# Design review of a nanobody against a bacterial enamine deaminase

The target was a bacterial enamine deaminase, possibly a single domain of the full protein.

Target sequence: MTAIVPDGHSKPIGLYSPGVALSVSATDRLVFVSGQVATDDQGNVLAPGDAGAQAEIVFERIRQVLNGAGGDLADLVNLVIYVHDVARDFKAVSTVRNRVLSRPAPASTLVEVSRLAEEGCLVEISGIAVVSGDGARQVR

Starting nanobody sequence: QLQLVESGGGLVQAGGSLRLSCTASGSIFLWGWFRQGPGKEREFVAVIVVDSDVTYYVDSVKGRFTISRDNAKNTLYLQMNSLKSEDTAVYYCAALPPNNVSVLYWGKGTRVTVSS

This is the structural model for those sequences.
Amino acid sequence: MTAIVPDGHSKPIGLYSPGVALSVSATDRLVFVSGQVATDDQGNVLAPGDAGAQAEIVFERIRQVLNGAGGDLADLVNLVIYVHDVARDFKAVSTVRNRVLSRPAPASTLVEVSRLAEEGCLVEISGIAVVSGDGARQVR
Amino acid sequence: QLQLVESGGGLVQAGGSLRLSCTASGSIFLWGWFRQGPGKEREFVAVIVVDSDVTYYVDSVKGRFTISRDNAKNTLYLQMNSLKSEDTAVYYCAALPPNNVSVLYWGKGTRVTVSS
Repeated sequence: MTAIVPDGHSKPIGLYSPGVALSVSATDRLVFVSGQVATDDQGNVLAPGDAGAQAEIVFERIRQVLNGAGGDLADLVNLVIYVHDVARDFKAVSTVRNRVLSRPAPASTLVEVSRLAEEGCLVEISGIAVVSGDGARQVR
Repeated sequence: QLQLVESGGGLVQAGGSLRLSCTASGSIFLWGWFRQGPGKEREFVAVIVVDSDVTYYVDSVKGRFTISRDNAKNTLYLQMNSLKSEDTAVYYCAALPPNNVSVLYWGKGTRVTVSS
């Protein structure tokens, strides 16, 4: 995956790329990760009131979904980050993202929303990954 | 089954200090303290992400409470300083194991009473 950083554009204010490009083979898989939130298996909000703690849980849940497809966070090519209160929580969420992701960074959108589906959830993140098909069947 | 055992609660004067402990029987991804005061809902107090040691605190305890852990003893601590009457609560140790971050495990709680 190669970051696309046009000359003269503003530098990213966090660990994201203005764009990303990659070559894909016929055996690569696109993995679409549904929006993840920091809830337990009973629907209770974890770490209420703290968007940074919620973001930690959210990224770990994304990792586990990707692990189920044979991938990891490094395979992410795109993220969409929904935040309930950007003015309050942008720095906390961005700090977690910058620590758990690696270069080259996925293309990313972060926006404020008036409400998330679960009351008390402060952050929701969806993503797209490309997982290589170079498993045992593809190695010769 | 992850097991969590708290200790260290008690009666303390306002302005005083206590240290809570929580021993775990297994591996943890995110470990922390919650509390429930009289007539109140259970609230988040502090958590630590085990791999990175990054900590998060509710605003009302910042600068007064410190979360820490001893990896060798698999034990979590909450150092509570400058205690106030509003800190009176049952304090619960809670954890997310690394193999399933959707299942929150709870201790039985330890009572902290702050008298004026």

The site combined a helical surface, including target A53, E56, I57, E60, R61, Q64 and R99, with loop residues such as target D40, D41, L46 and D50. Residues are numbered sequentially along each chain, not by an antibody scheme. All structures and outcomes here were computed rather than measured, and real binding may differ. Each step made one replacement in the running best, which was initially the starting nanobody.

1. Y56A removed a binder ring that lay against target D50, G52, A53 and E56 and hydrogen-bonded to E56. Predicted affinity fell, and the replacement was dropped. The variant could not be placed reliably on the target, probably because a methyl group supplies neither the broad packing nor the hydrogen bond of tyrosine.

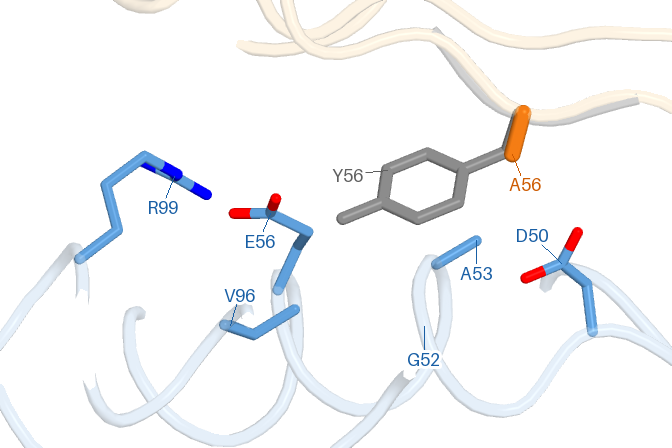
Y56A is shown with the old side chain in gray, the new one in orange, and target residues including D50, G52, A53 and E56 in blue. These views use one predicted model apiece and draw its polar contacts as dashes; the text follows the consensus of the predictions, so the two can differ.

2. V49R put a long, positive side chain where the binder's valine had touched target E56. Predicted binding was about the same, so valine stayed. The arginine formed salt bridges with target E56 and E60 but also came close to target R99. That repulsion, along with the cost of taking charges out of water, may have cancelled the attraction.

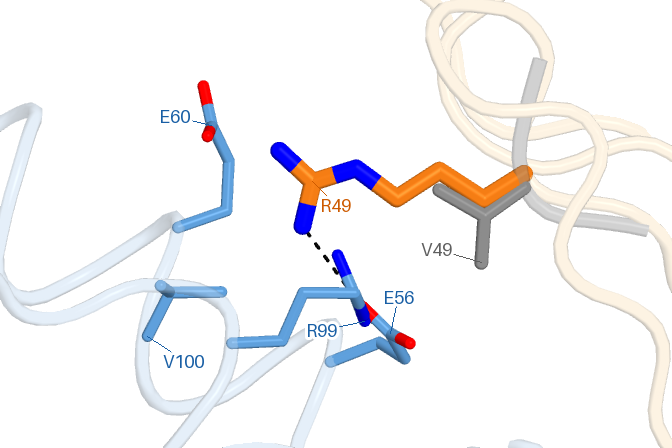
V49R is shown with target E56, E60, R99 and V100.

3. L30I moved the branch point of a binder side chain resting on target I57. Predicted binding was weaker, and leucine was retained. Isoleucine still touched I57, so the contacts did not explain the loss.

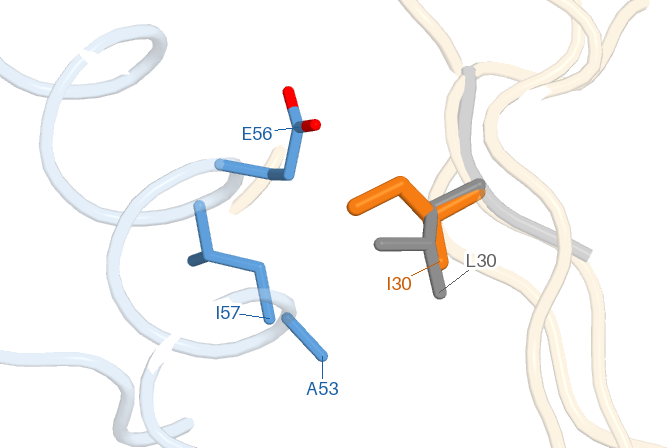
L30I appears beside target A53, E56 and I57.

4. Y56F took only the hydroxyl from the binder tyrosine that covered target D50, G52 and A53 and hydrogen-bonded to E56. Predicted affinity fell sharply, leaving the running best unchanged. No dependable binding arrangement emerged. The hydroxyl probably mattered, although its loss does not explain why phenylalanine fared worse than alanine.

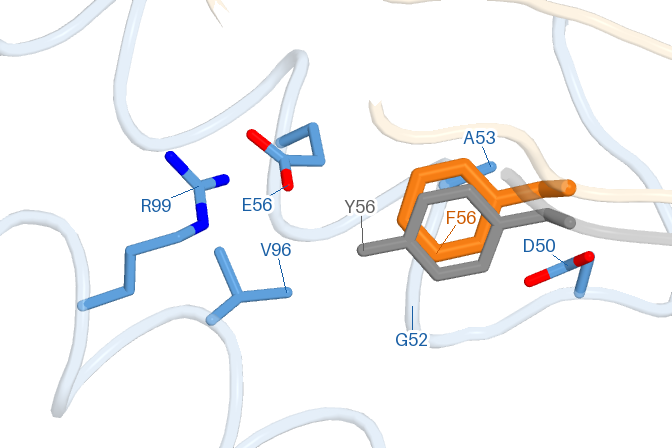
Y56F is shown among target D50, G52, A53 and E56.

5. L104Y exchanged a binder leucine touching target L46 for a larger, aromatic residue. Predicted affinity rose, and the variant became the running best. The tyrosine kept the packing against L46 and added a hydrogen bond to its backbone. This loop seems to suit a side chain that can meet both a nonpolar surface and an exposed polar main chain.

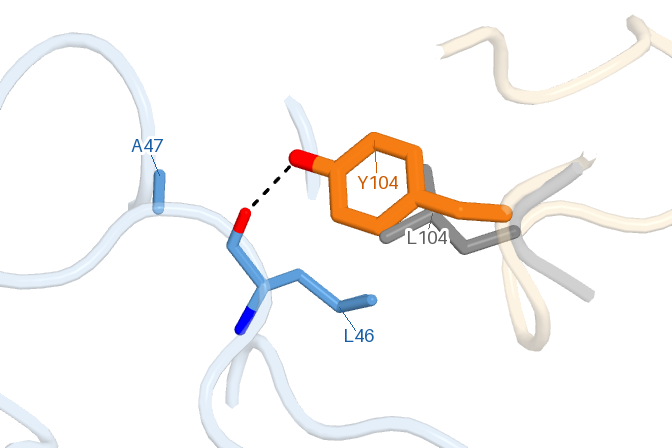
L104Y appears with target L46 and A47.

6. N99D placed a negative charge at a binder position that only grazed target Q64. The result was weaker predicted binding, and asparagine stayed. Aspartate made the same marginal contact, but binder Y104 lost its hydrogen bond to the target L46 backbone. An added acid may have been unwelcome near this largely acidic site, shifting the fit.

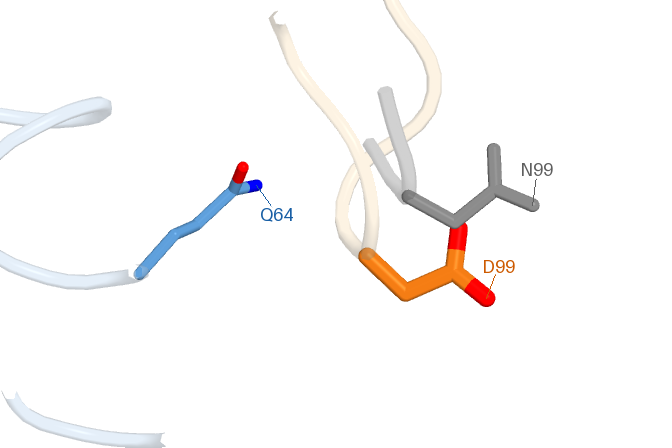
N99D is shown with target Q64.

7. S52H introduced a ring where the binder's small serine had just reached target R99. Predicted binding was much weaker, and the replacement was discarded. The model found no convincing placement for the nanobody. Crowding is one possibility, but the faint original contact did not account for so large an effect.

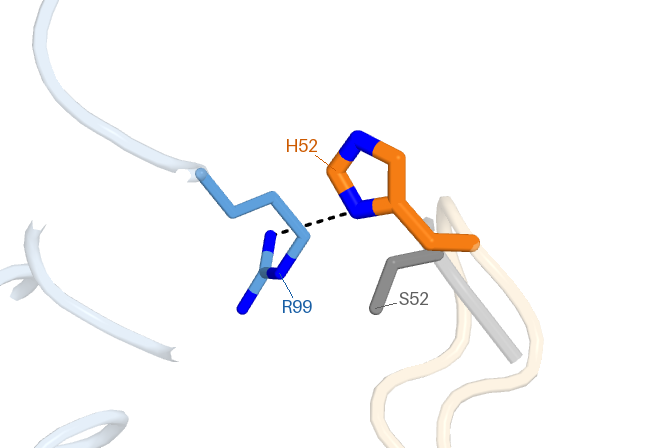
S52H appears with target R99.

8. F29Y added a hydroxyl to the binder ring that sat against target I57 and E60 in the running best. A large fall in predicted affinity followed, so phenylalanine remained. The variant's position on the target was uncertain. The hydroxyl may have lacked room, or been buried without a hydrogen-bonding partner.

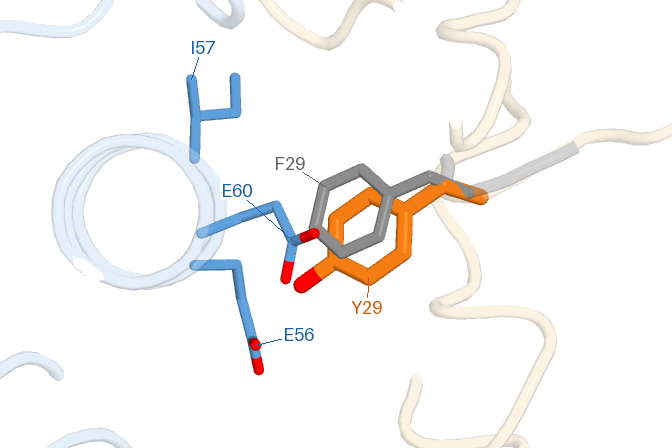
F29Y is shown beside target E56, I57 and E60.

9. Y104E substituted an acid for the binder tyrosine that packed against target L46 and bonded to its backbone. Predicted affinity fell steeply, and tyrosine was kept. No reliable complex was obtained. Glutamate probably covered L46 poorly while bringing negative charge toward an already acidic loop.

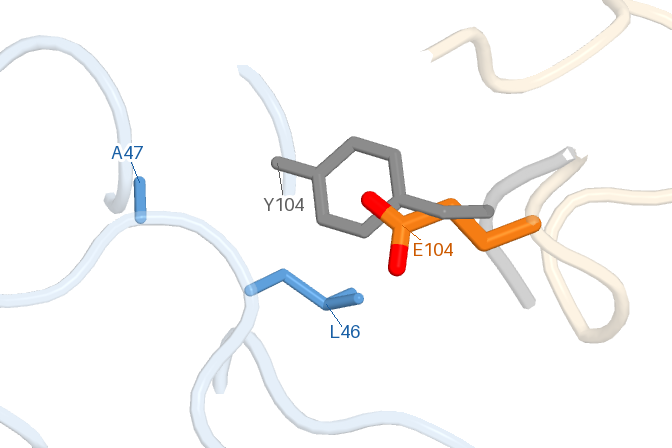
Y104E is shown with target L46 and A47.

10. V103K put a positive side chain where the binder's valine had brushed target D41. Predicted binding was stronger, making L104Y + V103K the running best. The lysine touched target D40 and D41 only lightly, so direct contacts did not explain the gain. Longer-range attraction to the two aspartates is a plausible reason.

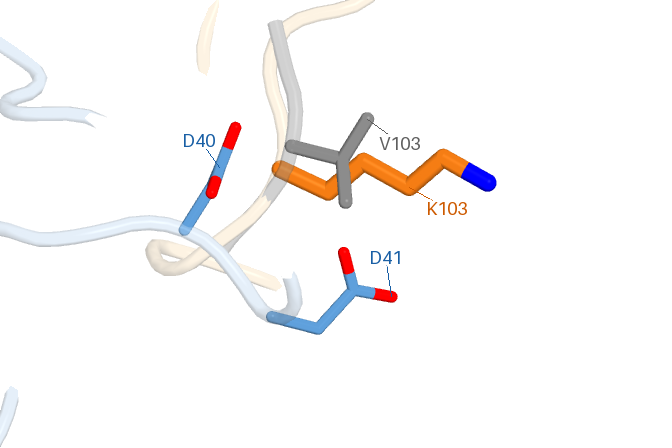
V103K appears with target D40 and D41.

11. P98H replaced a binder proline whose contact with target Q64 was a backbone hydrogen bond. Predicted affinity was essentially unchanged, and proline stayed. Histidine preserved the bond, while binder F29 gained a contact with target E56. An interaction made through the main chain presumably depended little on this exchange of side chains.

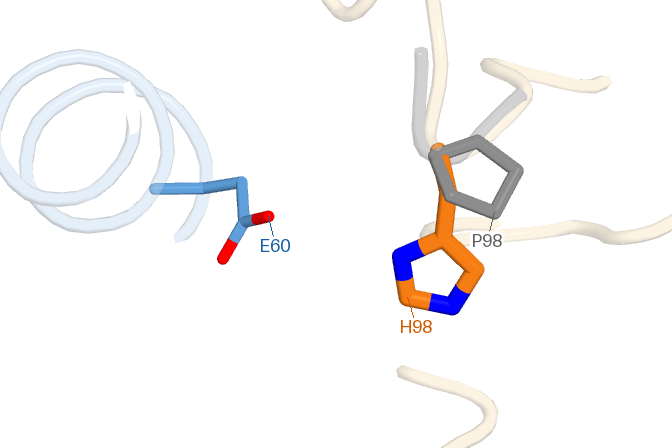
P98H is shown near target E60.

12. V101G deleted a binder side chain nestled against target E60, R61 and Q64. Predicted binding became far weaker, and valine was retained. Glycine made no consistent contact with the target. Elsewhere, binder F29 lost target I57 and binder Y104 picked up target D40. Lost packing and a more flexible loop may have let the interface shift.

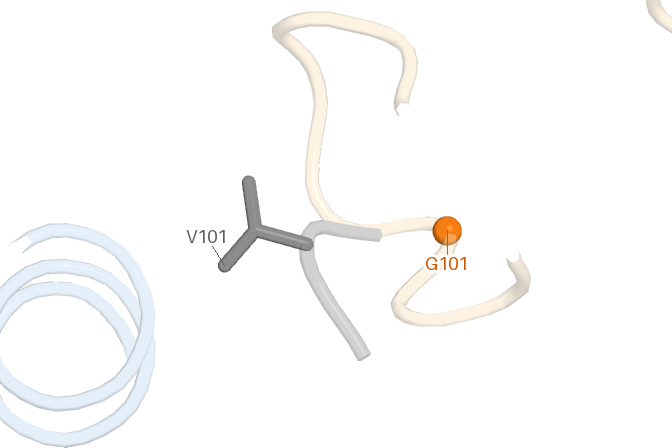
The V101G replacement is shown in close-up.

13. Y56H put a smaller polar ring in place of the binder tyrosine spanning target D50, G52, A53 and E56. Predicted affinity fell a long way, and the running best stood. Histidine kept a hydrogen bond to E56 and most of the packing, but no longer reached D50, and binder F29 lost target I57. The bond alone was apparently insufficient, suggesting that tyrosine's reach and shape also counted.

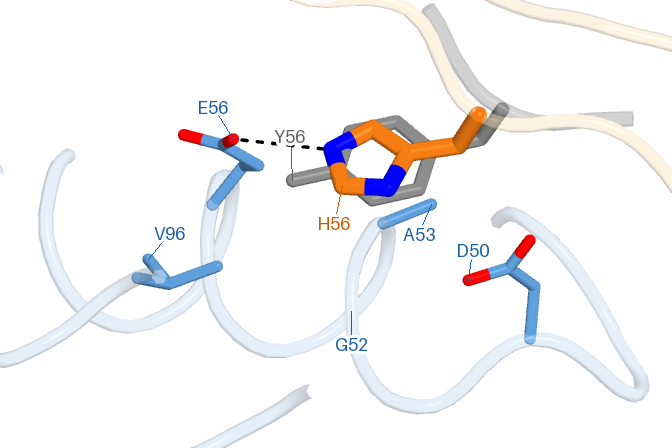
Y56H appears among target D50, G52, A53 and E56.

14. V101D brought a carboxylate to the binder position lying against target E60, R61 and Q64. Much weaker predicted binding ruled it out. The nanobody could not be positioned with confidence. Despite the nearby R61, aspartate probably suffered from losing nonpolar packing and from facing E60.

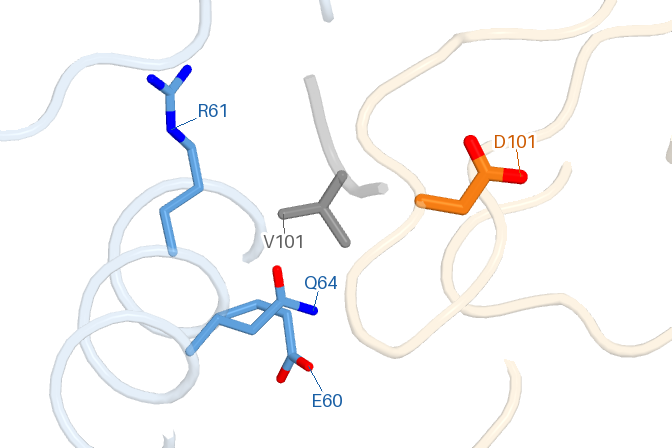
V101D is shown with target E60, R61 and Q64.

15. Y104I set a branched aliphatic residue where the binder's tyrosine met both the side chain and backbone of target L46. Predicted affinity fell, so tyrosine remained. Isoleucine touched target D40 instead. Binder K103 gained a salt bridge to target D41, and binder V101 a backbone hydrogen bond to target Q64, but binder F29 and V54 lost target I57 and R99, respectively. The new polar contacts apparently did not make up for those given up.

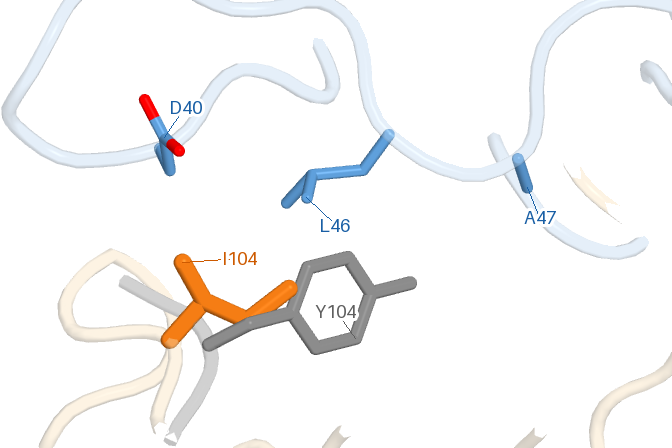
Y104I appears with target D40, L46 and A47.

16. V54W greatly enlarged a binder side chain that leaned on target R99. Predicted binding was far weaker, and the replacement was not kept. The modelled complex had no trustworthy arrangement. The indole was probably too bulky for the space beside the target's helices.

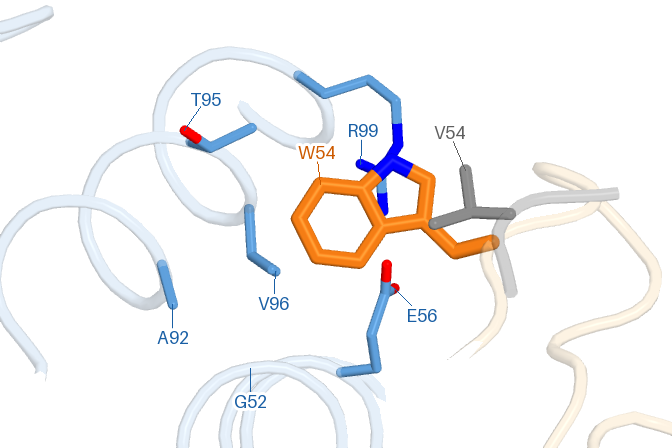
V54W is shown with target residues including E56, T95, V96 and R99.

17. L96I changed the branching of the binder residue that bridged target L46 and I57. Predicted affinity fell, and leucine stayed. Both contacts persisted, leaving the cause unclear, though branching nearer the backbone may have made the fit less snug.

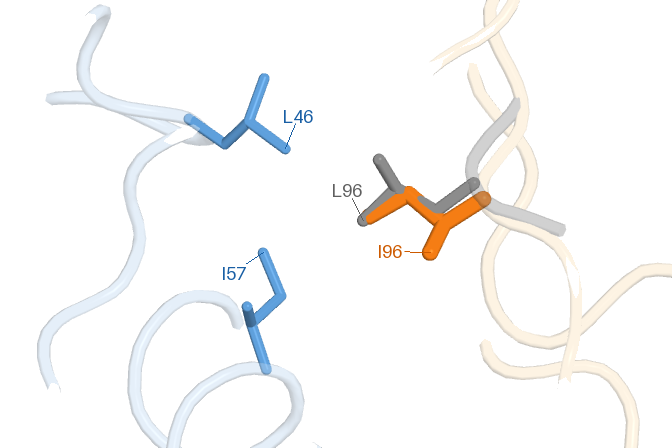
L96I appears with target L46 and I57.

The best design overall was L104Y + V103K. Its predicted binding was much stronger than that of the starting nanobody, and its interface was modelled with moderate confidence.

Final nanobody sequence: QLQLVESGGGLVQAGGSLRLSCTASGSIFLWGWFRQGPGKEREFVAVIVVDSDVTYYVDSVKGRFTISRDNAKNTLYLQMNSLKSEDTAVYYCAALPPNNVSKYYWGKGTRVTVSS

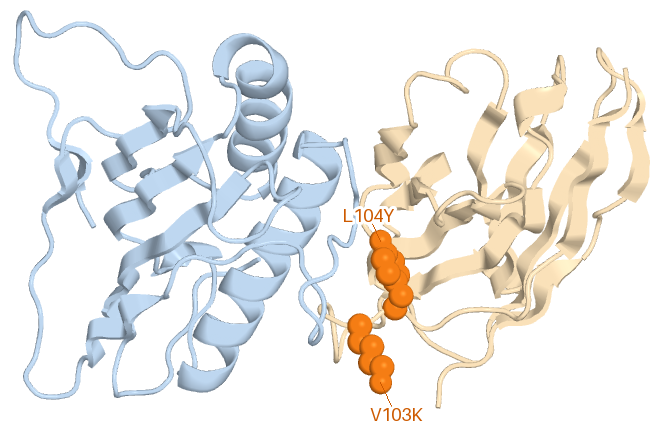
The whole final complex is shown with the target in pale blue, the binder in pale orange and the L104Y + V103K side chains as orange spheres.

For this target, the predictions favored tyrosine at two binder positions. Y56 covered target D50, G52 and A53 while hydrogen-bonding to E56, and Y104 met both the side chain and backbone of target L46. They also favored nonpolar residues of particular shapes: binder F29, L30 and L96 around target I57, and binder V101 against target E60, R61 and Q64. Lysine was preferred to valine at binder position 103, near target D40 and D41. Binder F44 on target A47, P48 and D50, and the backbone bond from binder S102 to target D41, also formed part of the interface, but neither position was varied.

The predictions argued against acids at binder positions 99, 101 and 104, bulky rings at 52 and 54, a hydroxyl on F29, glycine at 101, and isoleucine at 30, 96 or 104. New salt bridges did not by themselves ensure a rise in predicted affinity. The favored replacements preserved the existing packing while adding a hydrogen bond or a complementary charge along the target's loop.